# Mutations in a nanobody directed at a PTS sugar transporter subunit IIB

Target, PTS sugar transporter subunit IIB from the Terrabacteria group: MPVKTIMLVCNAGMSTSMLVNKMNQVVEKENKEYTIFAVSSSRVQEEIASKNIDLILLGPQIRYMEDSIKSQVGDVPVHVIDMLDYGTMNAAHVLQTVEDYIMKDDTNE

Starting nanobody (VHH): EVQLVESGGGLVQAGGSLRLSCVASGIDSSKSMMAWYRQPPGNERDWVATIFEDITPYADSVKGRFTVSRDNAKNTLYLQMNSLEPEDTATYYCWDFDNQIWGQGTLVTVSS

This is the structural model for those sequences.
């Protein structure tokens, strides 16, 4: 049962830390097997080179960087977090979207 | 430069009402996603309500009691708090998603 590693990419800030903390609380409460952490956009290449990242989530405020991030990370899927989910700290829905995306990626090309 | 300033907090009896204001300066917040958060004493900051276009979601604990709105002409976000309970005691913060800024907060104390 492989642990999936989810990397959030966003500008540094308290709001991103709050979302990651809430997502980790859901992961623990529901006994899910995810490792979730956040980095700034400047550290993406370093993290990709040193870790097996299964999915990259972009904070919606850096949506404009989506193509640039995709070019840096090769085949790692990149998904922009829904603005309303981010704005309401809806960690459970963000995780559901992650699970739907990972299942889609695992069964699709 | 760019800042959010909350006001309207104070001491109120349980069952009472307060209206908080958040004035944005240095930015046009009229199309921004904006939100209210609160930090109870000794606890982490929790989401309360958001306004984005026509969408105004609320935390379950405040639904039916709190109403978020904004006055674009005054660049001001409001939180109308009715039927206040002691559990609503917190410092209330305004947040502007588009600019990634927080206000300094306004303290609400609800006595039983």
């Amino acid at each position: 049962m492989p642990v999936k590693t989810i990397m959030l990419v966003c500008n540094a800030g308290m709001s991103t830390s709050m979302l990651v903390n809430k997502m980790n609380q859901v992961v623990e409460k529901e006994n899910k097997e995810y490792t979730i952490f956040a980095v700034s956009s400047s550290r993406v290449q370093e993290e990709i080179a040193s870790k097996n990242i299964d999915l990259i989530l972009l904070g919606p405020q850096i949506r404009y960087m989506e193509d640039s991030i995709k070019s840096q990370v090769g085949d790692v899927p990149v998904h922009v977090i829904d603005m309303l989910d981010y704005g309401t700290m809806n960690a459970a829905h963000v995780l559901q979207t992650v699970e739907d995306y990972i299942m889609k990626d695992d069964t699709n090309e | 430069e760019v800042q959010l300033v909350e006001s309207g907090g104070g001491l109120v009896q349980a069952g009472g009402s307060l209206r908080l204001s958040c004035v944005a300066s240095g930015i046009d917040s009229s199309k921004s996603m904006m939100a209210w958060y609160r930090q109870p004493p000794g606890n982490e900051r929790d989401w309360v309500a958001t306004i984005f276009e026509d969408i105004t979601p609320y935390a379950d604990s405040v639904k039916g009691r709190f109403t978020v709105s904004r006055d674009n002409a005054k660049n001001t976000l409001y939180l109308q708090m009715n039927s206040l309970e002691p559990e609503d005691t917190a410092t209330y913060y305004c947040w502007d998603f588009d600019n990634q800024i927080w206000g300094q907060g306004t303290l609400v104390t609800v006595s039983s």

The site is a largely nonpolar target surface comprising helical Met14, Ser15 and Met18, the helical stretch from Met83 to Thr88, and loop residues Pro60, Gln61 and Met89. The nanobody meets it with all three CDRs and with framework residues Tyr37, Trp47 and Trp102.

All structures and binding changes come from computational modelling of the interface, and none is measured. Each mutant is made from, and compared with, the best design so far, called the template. Numbering is sequential along each chain rather than by an antibody scheme. Residues belong to the nanobody unless identified as the target's.

## 1. Phe97 to Leu

Mutating Phe97 to Leu in CDR3 is predicted to weaken binding. In the template, the ring lies among target Pro60, Gln61, Met83 and Tyr86. Leucine is smaller and may fill this space less well here, but the mutant has no reliable pose in which to check.

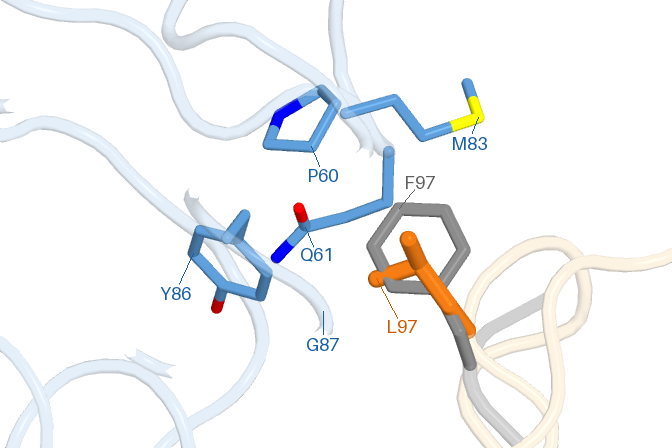
Phe97 to Leu beside target Pro60, Gln61, Met83 and Tyr86, with the old side chain gray, the new one orange and target residues blue. Dashes in these pictures mark polar contacts in a single prediction; the discussion ignores those that don't recur across predictions.

## 2. Thr50 to Asp, Phe97 to His

With Thr50 to Asp and Phe97 to His, predicted affinity is lower. Thr50, in CDR2, hydrogen-bonds to the backbone of target Gly87. Aspartate brings a charge to that spot, while histidine puts a more polar ring among nonpolar neighbours. Either could be costly, and the mutant's placement is too uncertain to say which.

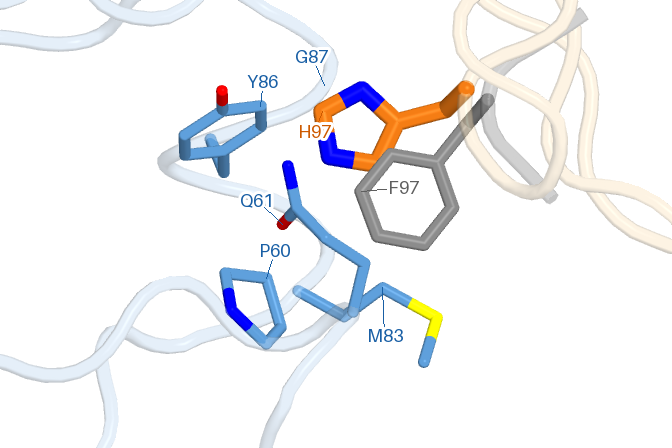
Phe97 to His, overlaid on the template's pose, near target Pro60, Gln61, Met83 and Tyr86.

## 3. Asp98 to Glu

Asp98 to Glu, in CDR3, is expected to enhance affinity. Neither side chain makes a persistent contact with the target, although framework Arg45 now rests against target Met18. The effect may be indirect, as the contacts do not show how a slightly longer acid helps. This mutant becomes the template.

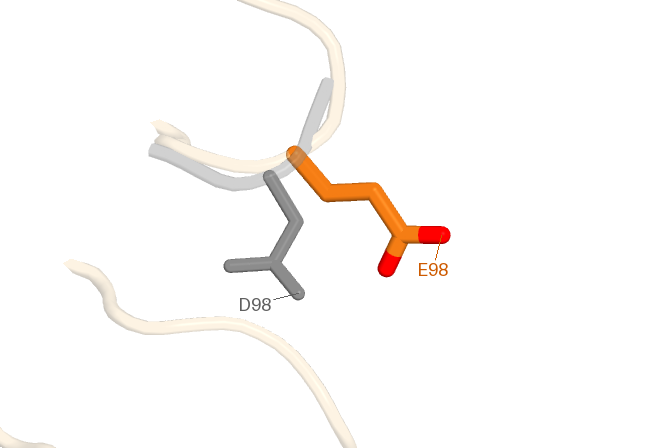
Asp98 to Glu, with no target residue near enough to be drawn.

## 4. Thr50 to Asn, Pro57 to Met, Gln100 to Ile

Combining Thr50 to Asn, Pro57 to Met and Gln100 to Ile is predicted to weaken binding greatly. In the template, Thr50 bonds to target Gly87, CDR2 Pro57 touches target Thr88, and CDR3 Gln100 lies against target Ala12 while hydrogen-bonding to target Ser15. An isoleucine side chain cannot form that bond, but with no dependable pose the loss cannot be assigned to one mutation.

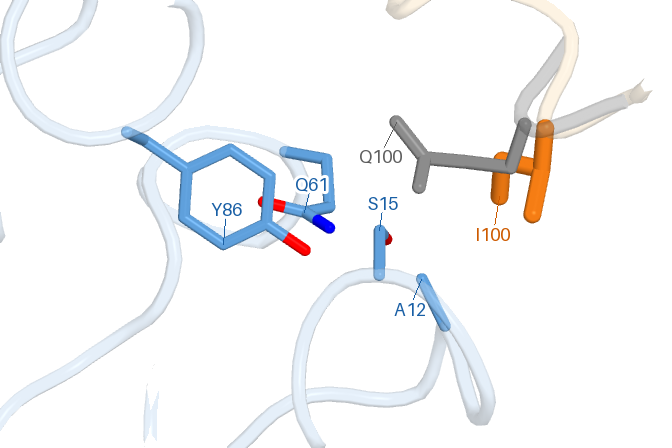
Gln100 to Ile, overlaid on the template's pose, near target Ala12, Ser15, Gln61 and Tyr86.

## 5. Phe52 to Met, Gln100 to Gly

The mutant carrying Phe52 to Met and Gln100 to Gly scores far below the template. In CDR2, Phe52 covers target Met83 and Leu84, whereas methionine meets target Leu84 and Gly87. Glycine only grazes target Met14 and Ser15, giving up the hydrogen bond.

The pose also shifts. Thr50 and Phe97 find new contacts around target Gly87, but Arg45 leaves target Met18, Trp95 leaves target Tyr86, and Asp46 loses its salt bridge to target Lys22. These scattered losses probably outweigh the gains.

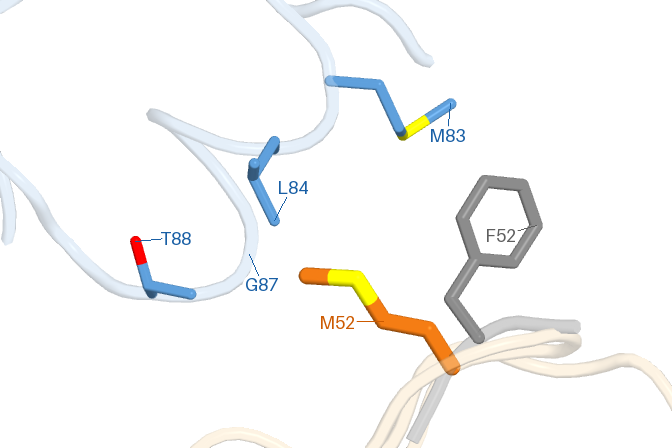
Phe52 to Met beside target Met83, Leu84, Gly87 and Thr88.

## 6. Ala35 to Gln, Thr50 to Gln, Gln100 to Met

Ala35 to Gln, Thr50 to Gln and Gln100 to Met are together expected to reduce affinity sharply. The nanobody adopts a different pose. Position 35 in CDR1, formerly just brushing target Gly87, now hydrogen-bonds to the backbone of target Ala38, and Gln50 lies against target Phe37. Met100 still touches target Ala12 but has no bond to target Ser15. The two larger side chains may not fit where the template approaches target Gly87.

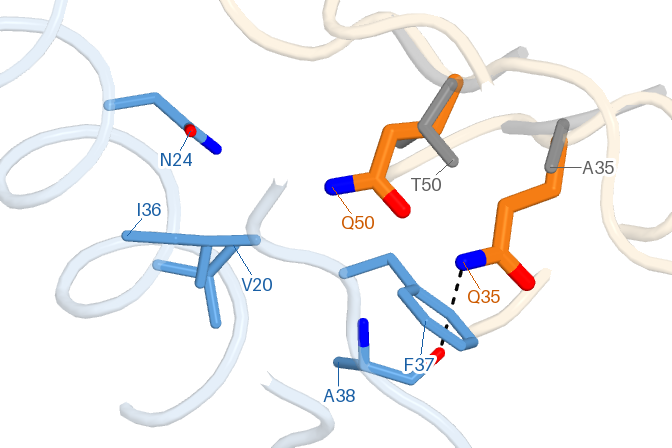
Thr50 to Gln and Ala35 to Gln, with the template overlaid on the new pose, near target Val20, Asn24, Ile36, Phe37 and Ala38.

## 7. Thr50 to Asp, Gln100 to Val

Predicted affinity is much lower with Thr50 to Asp and Gln100 to Val. No pose is well defined. Both mutations replace hydrogen-bonding partners, of target Gly87 and Ser15 respectively, and nonpolar valine offers no substitute. Disturbing both bonds at once may account for the size of the drop.

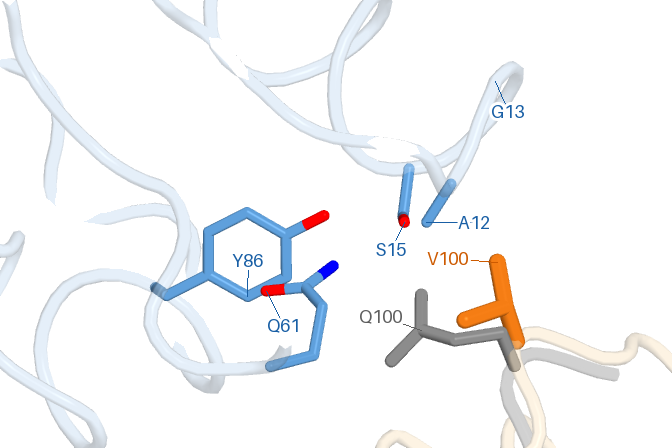
Gln100 to Val, overlaid on the template's pose, near target Ala12, Gly13, Ser15 and Gln61.

## 8. Thr50 to Ile, Phe97 to Met

Pairing Thr50 to Ile with Phe97 to Met is expected to hurt considerably. Isoleucine keeps threonine's branching but lacks a hydroxyl to offer target Gly87. Methionine replaces the rigid ring beside target Pro60 and Tyr86 with a flexible chain. Both are plausible costs, though the mutant cannot be placed reliably.

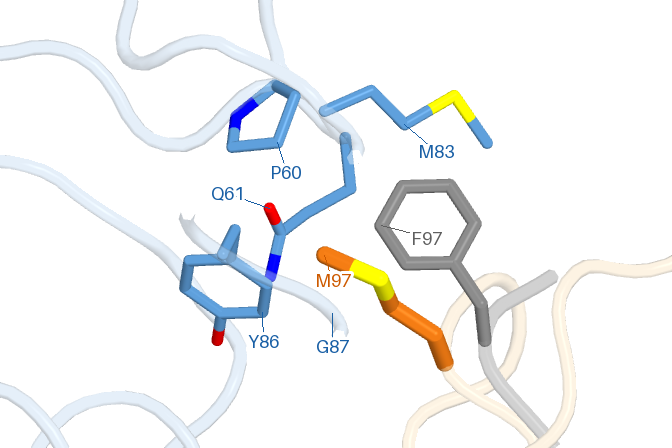
Phe97 to Met, overlaid on the template's pose, near target Pro60, Gln61, Met83 and Tyr86.

## 9. Asp54 to Thr, Phe97 to Leu

The mutant with Asp54 to Thr and Phe97 to Leu is predicted to bind more weakly. CDR2 position 54 has no lasting target contact in either form. Leu97 retains target Tyr86 but loses target Pro60, Gln61 and Met83, which suggests an underfilled pocket in this background. Met33 replaces Phe52 against target Leu84, and Gln100 trades contact with target Ala12 for a hydrogen bond to target Tyr86, apparently without compensating.

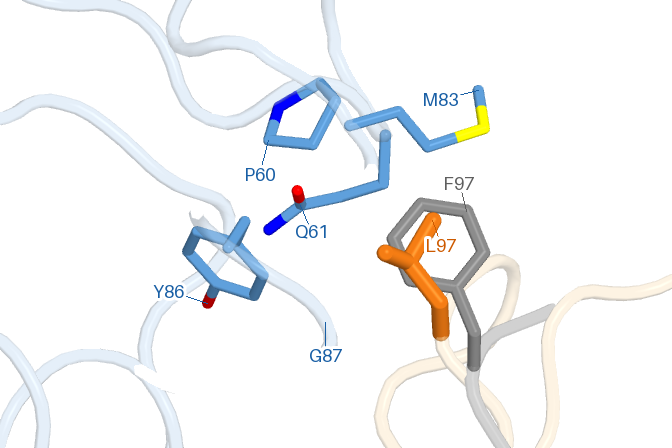
Phe97 to Leu beside target Pro60, Gln61, Met83 and Tyr86.

## 10. Met33 to Trp, Phe97 to Gln

Met33 to Trp with Phe97 to Gln gives a much lower predicted affinity. Met33, in CDR1, sits against target Met83 and Gly87, where a bulky indole may not fit. Glutamine puts a polar amide in the mostly nonpolar space of Phe97. Neither explanation can be confirmed, because the pose is unresolved.

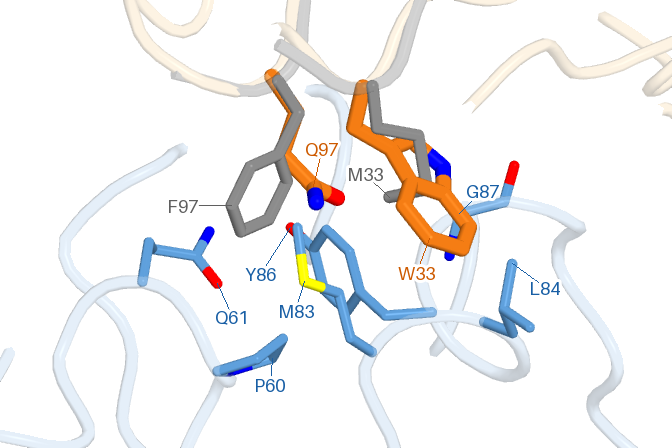
Phe97 to Gln and Met33 to Trp, overlaid on the template's pose, near target Pro60, Gln61, Met83, Leu84, Tyr86 and Gly87.

## 11. Phe52 to Lys, Gln100 to Asp

The mutant with Phe52 to Lys and Gln100 to Asp is predicted to bind more tightly. Lysine preserves contact with target Met83 and Leu84, presumably through its methylene groups. Asp100 retains target Ala12 and the bond to target Ser15, and adds a hydrogen bond to the backbone of target Gly13.

Carboxylates pair well with backbone NH groups near the start of a helix, so this is a plausible source of the gain, although neither mutation is tested alone. Both enter the template.

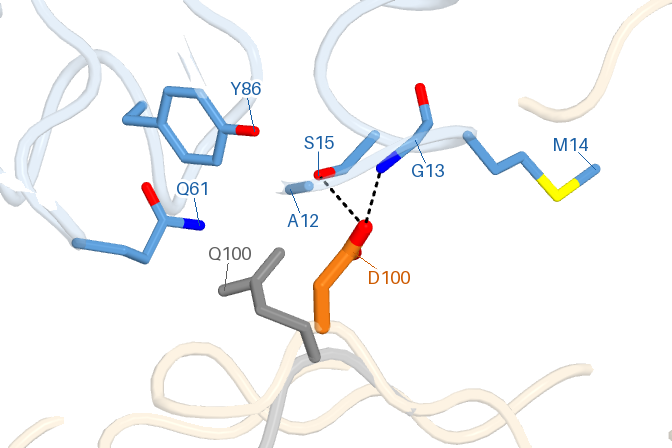
Gln100 to Asp beside target Ala12, Gly13, Met14 and Ser15.

## 12. Met33 to Leu, Lys52 to Tyr, Asn99 to Ser

Met33 to Leu, Lys52 to Tyr and Asn99 to Ser are jointly expected to help. Leu33 keeps target Met83 and Gly87, Tyr52 keeps target Met83 and Leu84, and CDR3 position 99 makes no regular target contact before or after. Asp100 gains a hydrogen bond to the backbone of target Met14. That bond, or less flexible side chains over the nonpolar patch, may explain the result. All three mutations are carried forward.

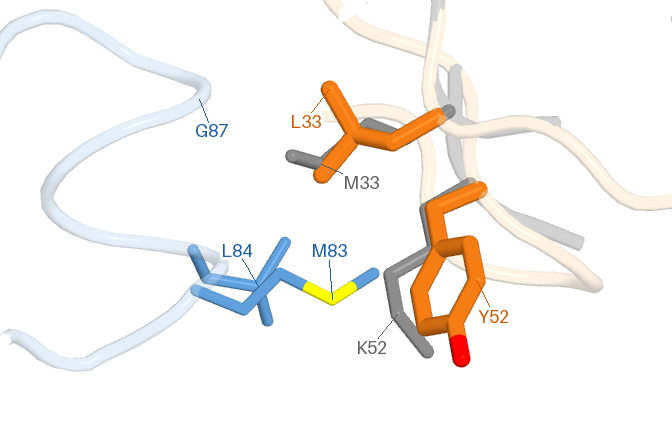
Met33 to Leu and Lys52 to Tyr beside target Met83, Leu84 and Gly87.

## 13. Thr50 to Pro, Tyr52 to Phe

Thr50 to Pro together with Tyr52 to Phe scores far below the template. Proline touches target Thr88 but forms no bond to target Gly87, and Phe52 keeps only target Met83. Leu33, Ile55 and Pro57 lose target Gly87, Leu84 and Thr88, respectively, despite new hydrogen bonds from Tyr37 and Trp47 to the target backbone. Since earlier templates accommodate Phe52, proline is the likelier cause, perhaps by distorting CDR2.

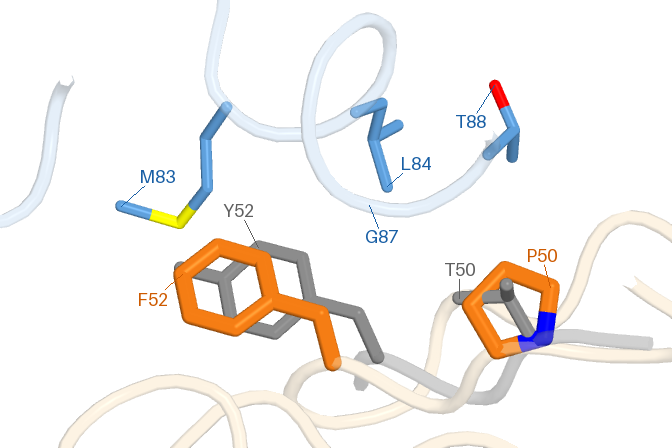
Tyr52 to Phe and Thr50 to Pro beside target Met83, Leu84, Gly87 and Thr88.

## 14. Leu33 to His, Ile55 to Val

Leu33 to His and Ile55 to Val are expected to reduce affinity. Histidine keeps target Met83 but not target Gly87, and the shorter valine scarcely reaches target Leu84. Tyr37 takes over from Thr50 in bonding to the backbone of target Gly87, while Pro57 leaves target Thr88. The pattern suggests a looser fit along this target helix.

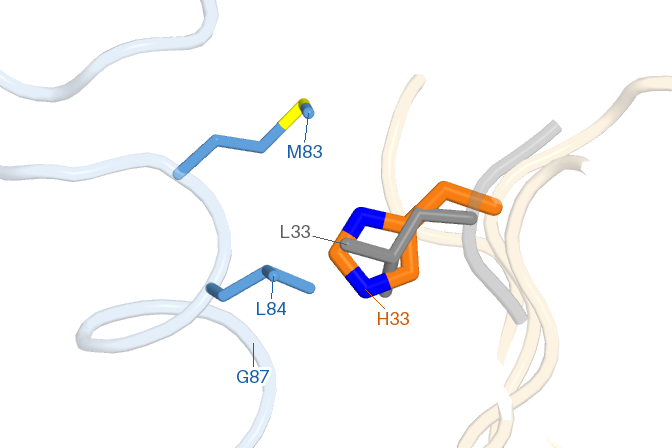
Leu33 to His beside target Met83, Leu84 and Gly87.

## 15. Leu33 to Val, Thr50 to Gly, Phe97 to Leu

With Leu33 to Val, Thr50 to Gly and Phe97 to Leu, the nanobody is predicted to bind much more weakly. Val33 and Gly50 both lose target Gly87, and Asp100 and Trp102 lose target Met14. Tyr37 gains a hydrogen bond to target Gly87, and Glu98 a salt bridge to target Arg63. Leu97 keeps all the contacts of Phe97, including the backbone hydrogen bond to target Gln61 present in this template. The smaller residues at 33 and 50 are therefore the more likely cause.

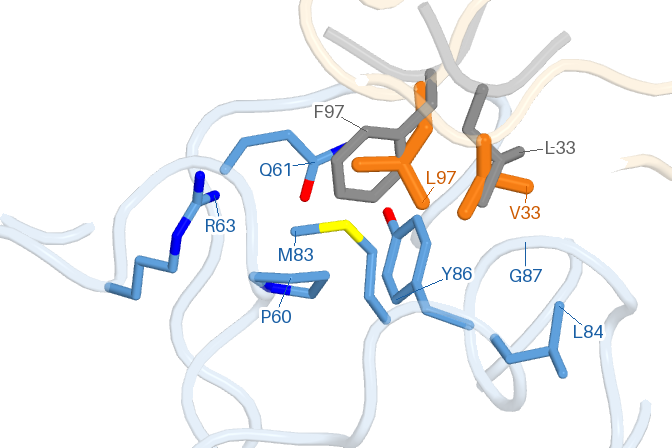
Phe97 to Leu and Leu33 to Val near target Pro60, Gln61, Met83, Tyr86 and Gly87.

## 16. Trp95 to Tyr, Phe97 to Asn

Predicted affinity falls steeply with Trp95 to Tyr and Phe97 to Asn. In CDR3, Trp95 spans target Ser15, Tyr86 and Gly87. Tyrosine keeps only the serine contact and adds a hydrogen bond to target Gln61, while Asn97 retains just its backbone bond to that glutamine. Leu33 gains target Leu84, but Asp100 loses its bond to target Met14. Polar contacts seem a poor exchange for nonpolar cover around target Tyr86.

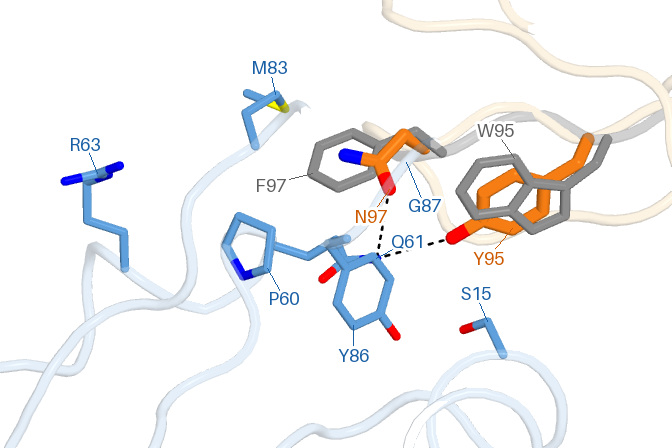
Phe97 to Asn and Trp95 to Tyr near target Ser15, Pro60, Gln61, Met83 and Tyr86.

## 17. Pro57 to Lys, Phe97 to Lys

Pro57 to Lys with Phe97 to Lys is expected to hurt badly. Lys57 maintains contact with target Thr88. Lys97 touches only target Met83, losing target Pro60, Tyr86 and Gln61, backbone bond included. A positive charge probably suits this pocket poorly, particularly with target Arg63 nearby, though losing the rigidity of Pro57 may also matter.

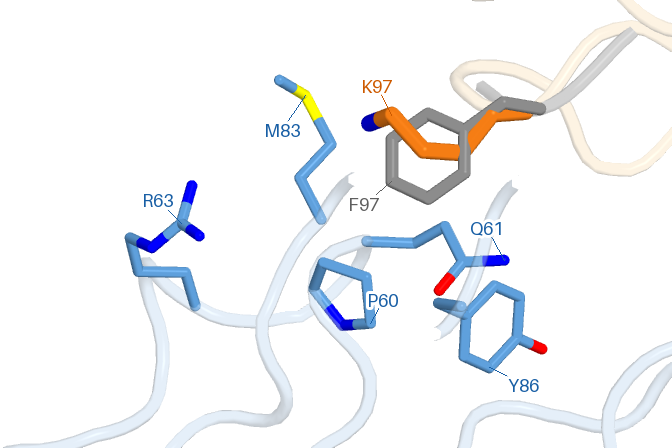
Phe97 to Lys beside target Pro60, Gln61, Arg63, Met83 and Tyr86.

## 18. Tyr52 to Trp, Phe97 to Leu

Tyr52 to Trp and Phe97 to Leu leave predicted affinity essentially unchanged, and the template is retained. Trp52 covers target Met83 and Leu84 as tyrosine does, Leu97 preserves the contacts of Phe97, and Glu98 gains a salt bridge to target Arg63. Leucine may fit better here than in earlier templates, or Trp52 and the salt bridge may offset its cost.

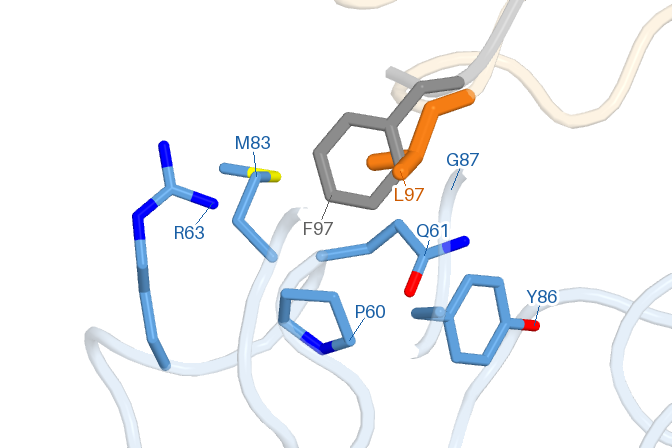
Phe97 to Leu beside target Pro60, Gln61, Arg63, Met83 and Tyr86.

## Best design and requirements of the site

The best design overall is mutant 12: EVQLVESGGGLVQAGGSLRLSCVASGIDSSKSLMAWYRQPPGNERDWVATIYEDITPYADSVKGRFTVSRDNAKNTLYLQMNSLEPEDTATYYCWDFESDIWGQGTLVTVSS

It carries Met33 to Leu, Phe52 to Tyr, Asp98 to Glu, Asn99 to Ser and Gln100 to Asp. Its interface is modelled with confidence, and it is predicted to bind far more tightly than the starting nanobody.

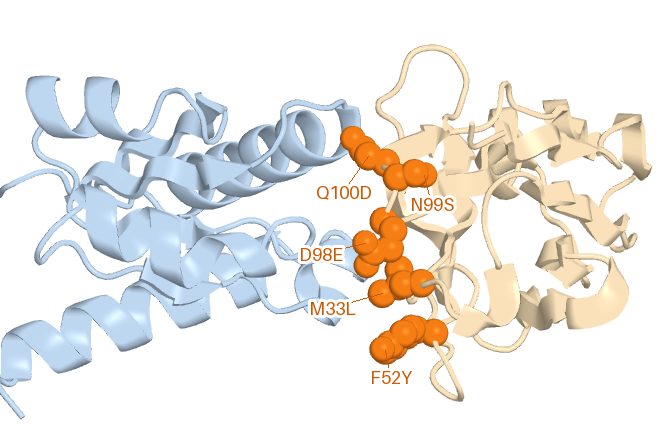
The final complex, with the target pale blue, the nanobody pale orange and side chains that differ from the start as orange spheres.

The predictions favor large nonpolar side chains around target Tyr86, namely Trp95 and Phe97. Leucine at 97 is tolerated in one combination only, and every mutant with a polar or charged residue there scores below its template. Along the same target helix, the favored arrangement has a medium-sized nonpolar residue at 33, Ile55 against target Leu84, and a side chain at 52 that covers both target Met83 and Leu84. Position 52 appears permissive, accepting aromatic residues or lysine.

Two polar positions complement this packing. Thr50 bonds to the backbone of target Gly87, and all mutants replacing it are predicted to bind more weakly, although each carries other mutations. At 100, the predictions favor aspartate, which reaches target Ser15 and the adjacent backbone, over glycine or nonpolar residues, again tested only in combination.

The framework completes the modelled interface. Tyr37, Arg45 and Trp102 surround target Met18, Trp47 meets target Thr88, and Glu44 and Asp46 pair with target Lys22, though no mutant tests these residues. Overall, the predictions argue against crowding or vacating the space beside target Gly87, trading aromatic packing in CDR3 for polar groups, and removing the hydrogen-bonding side chains at 50 and 100.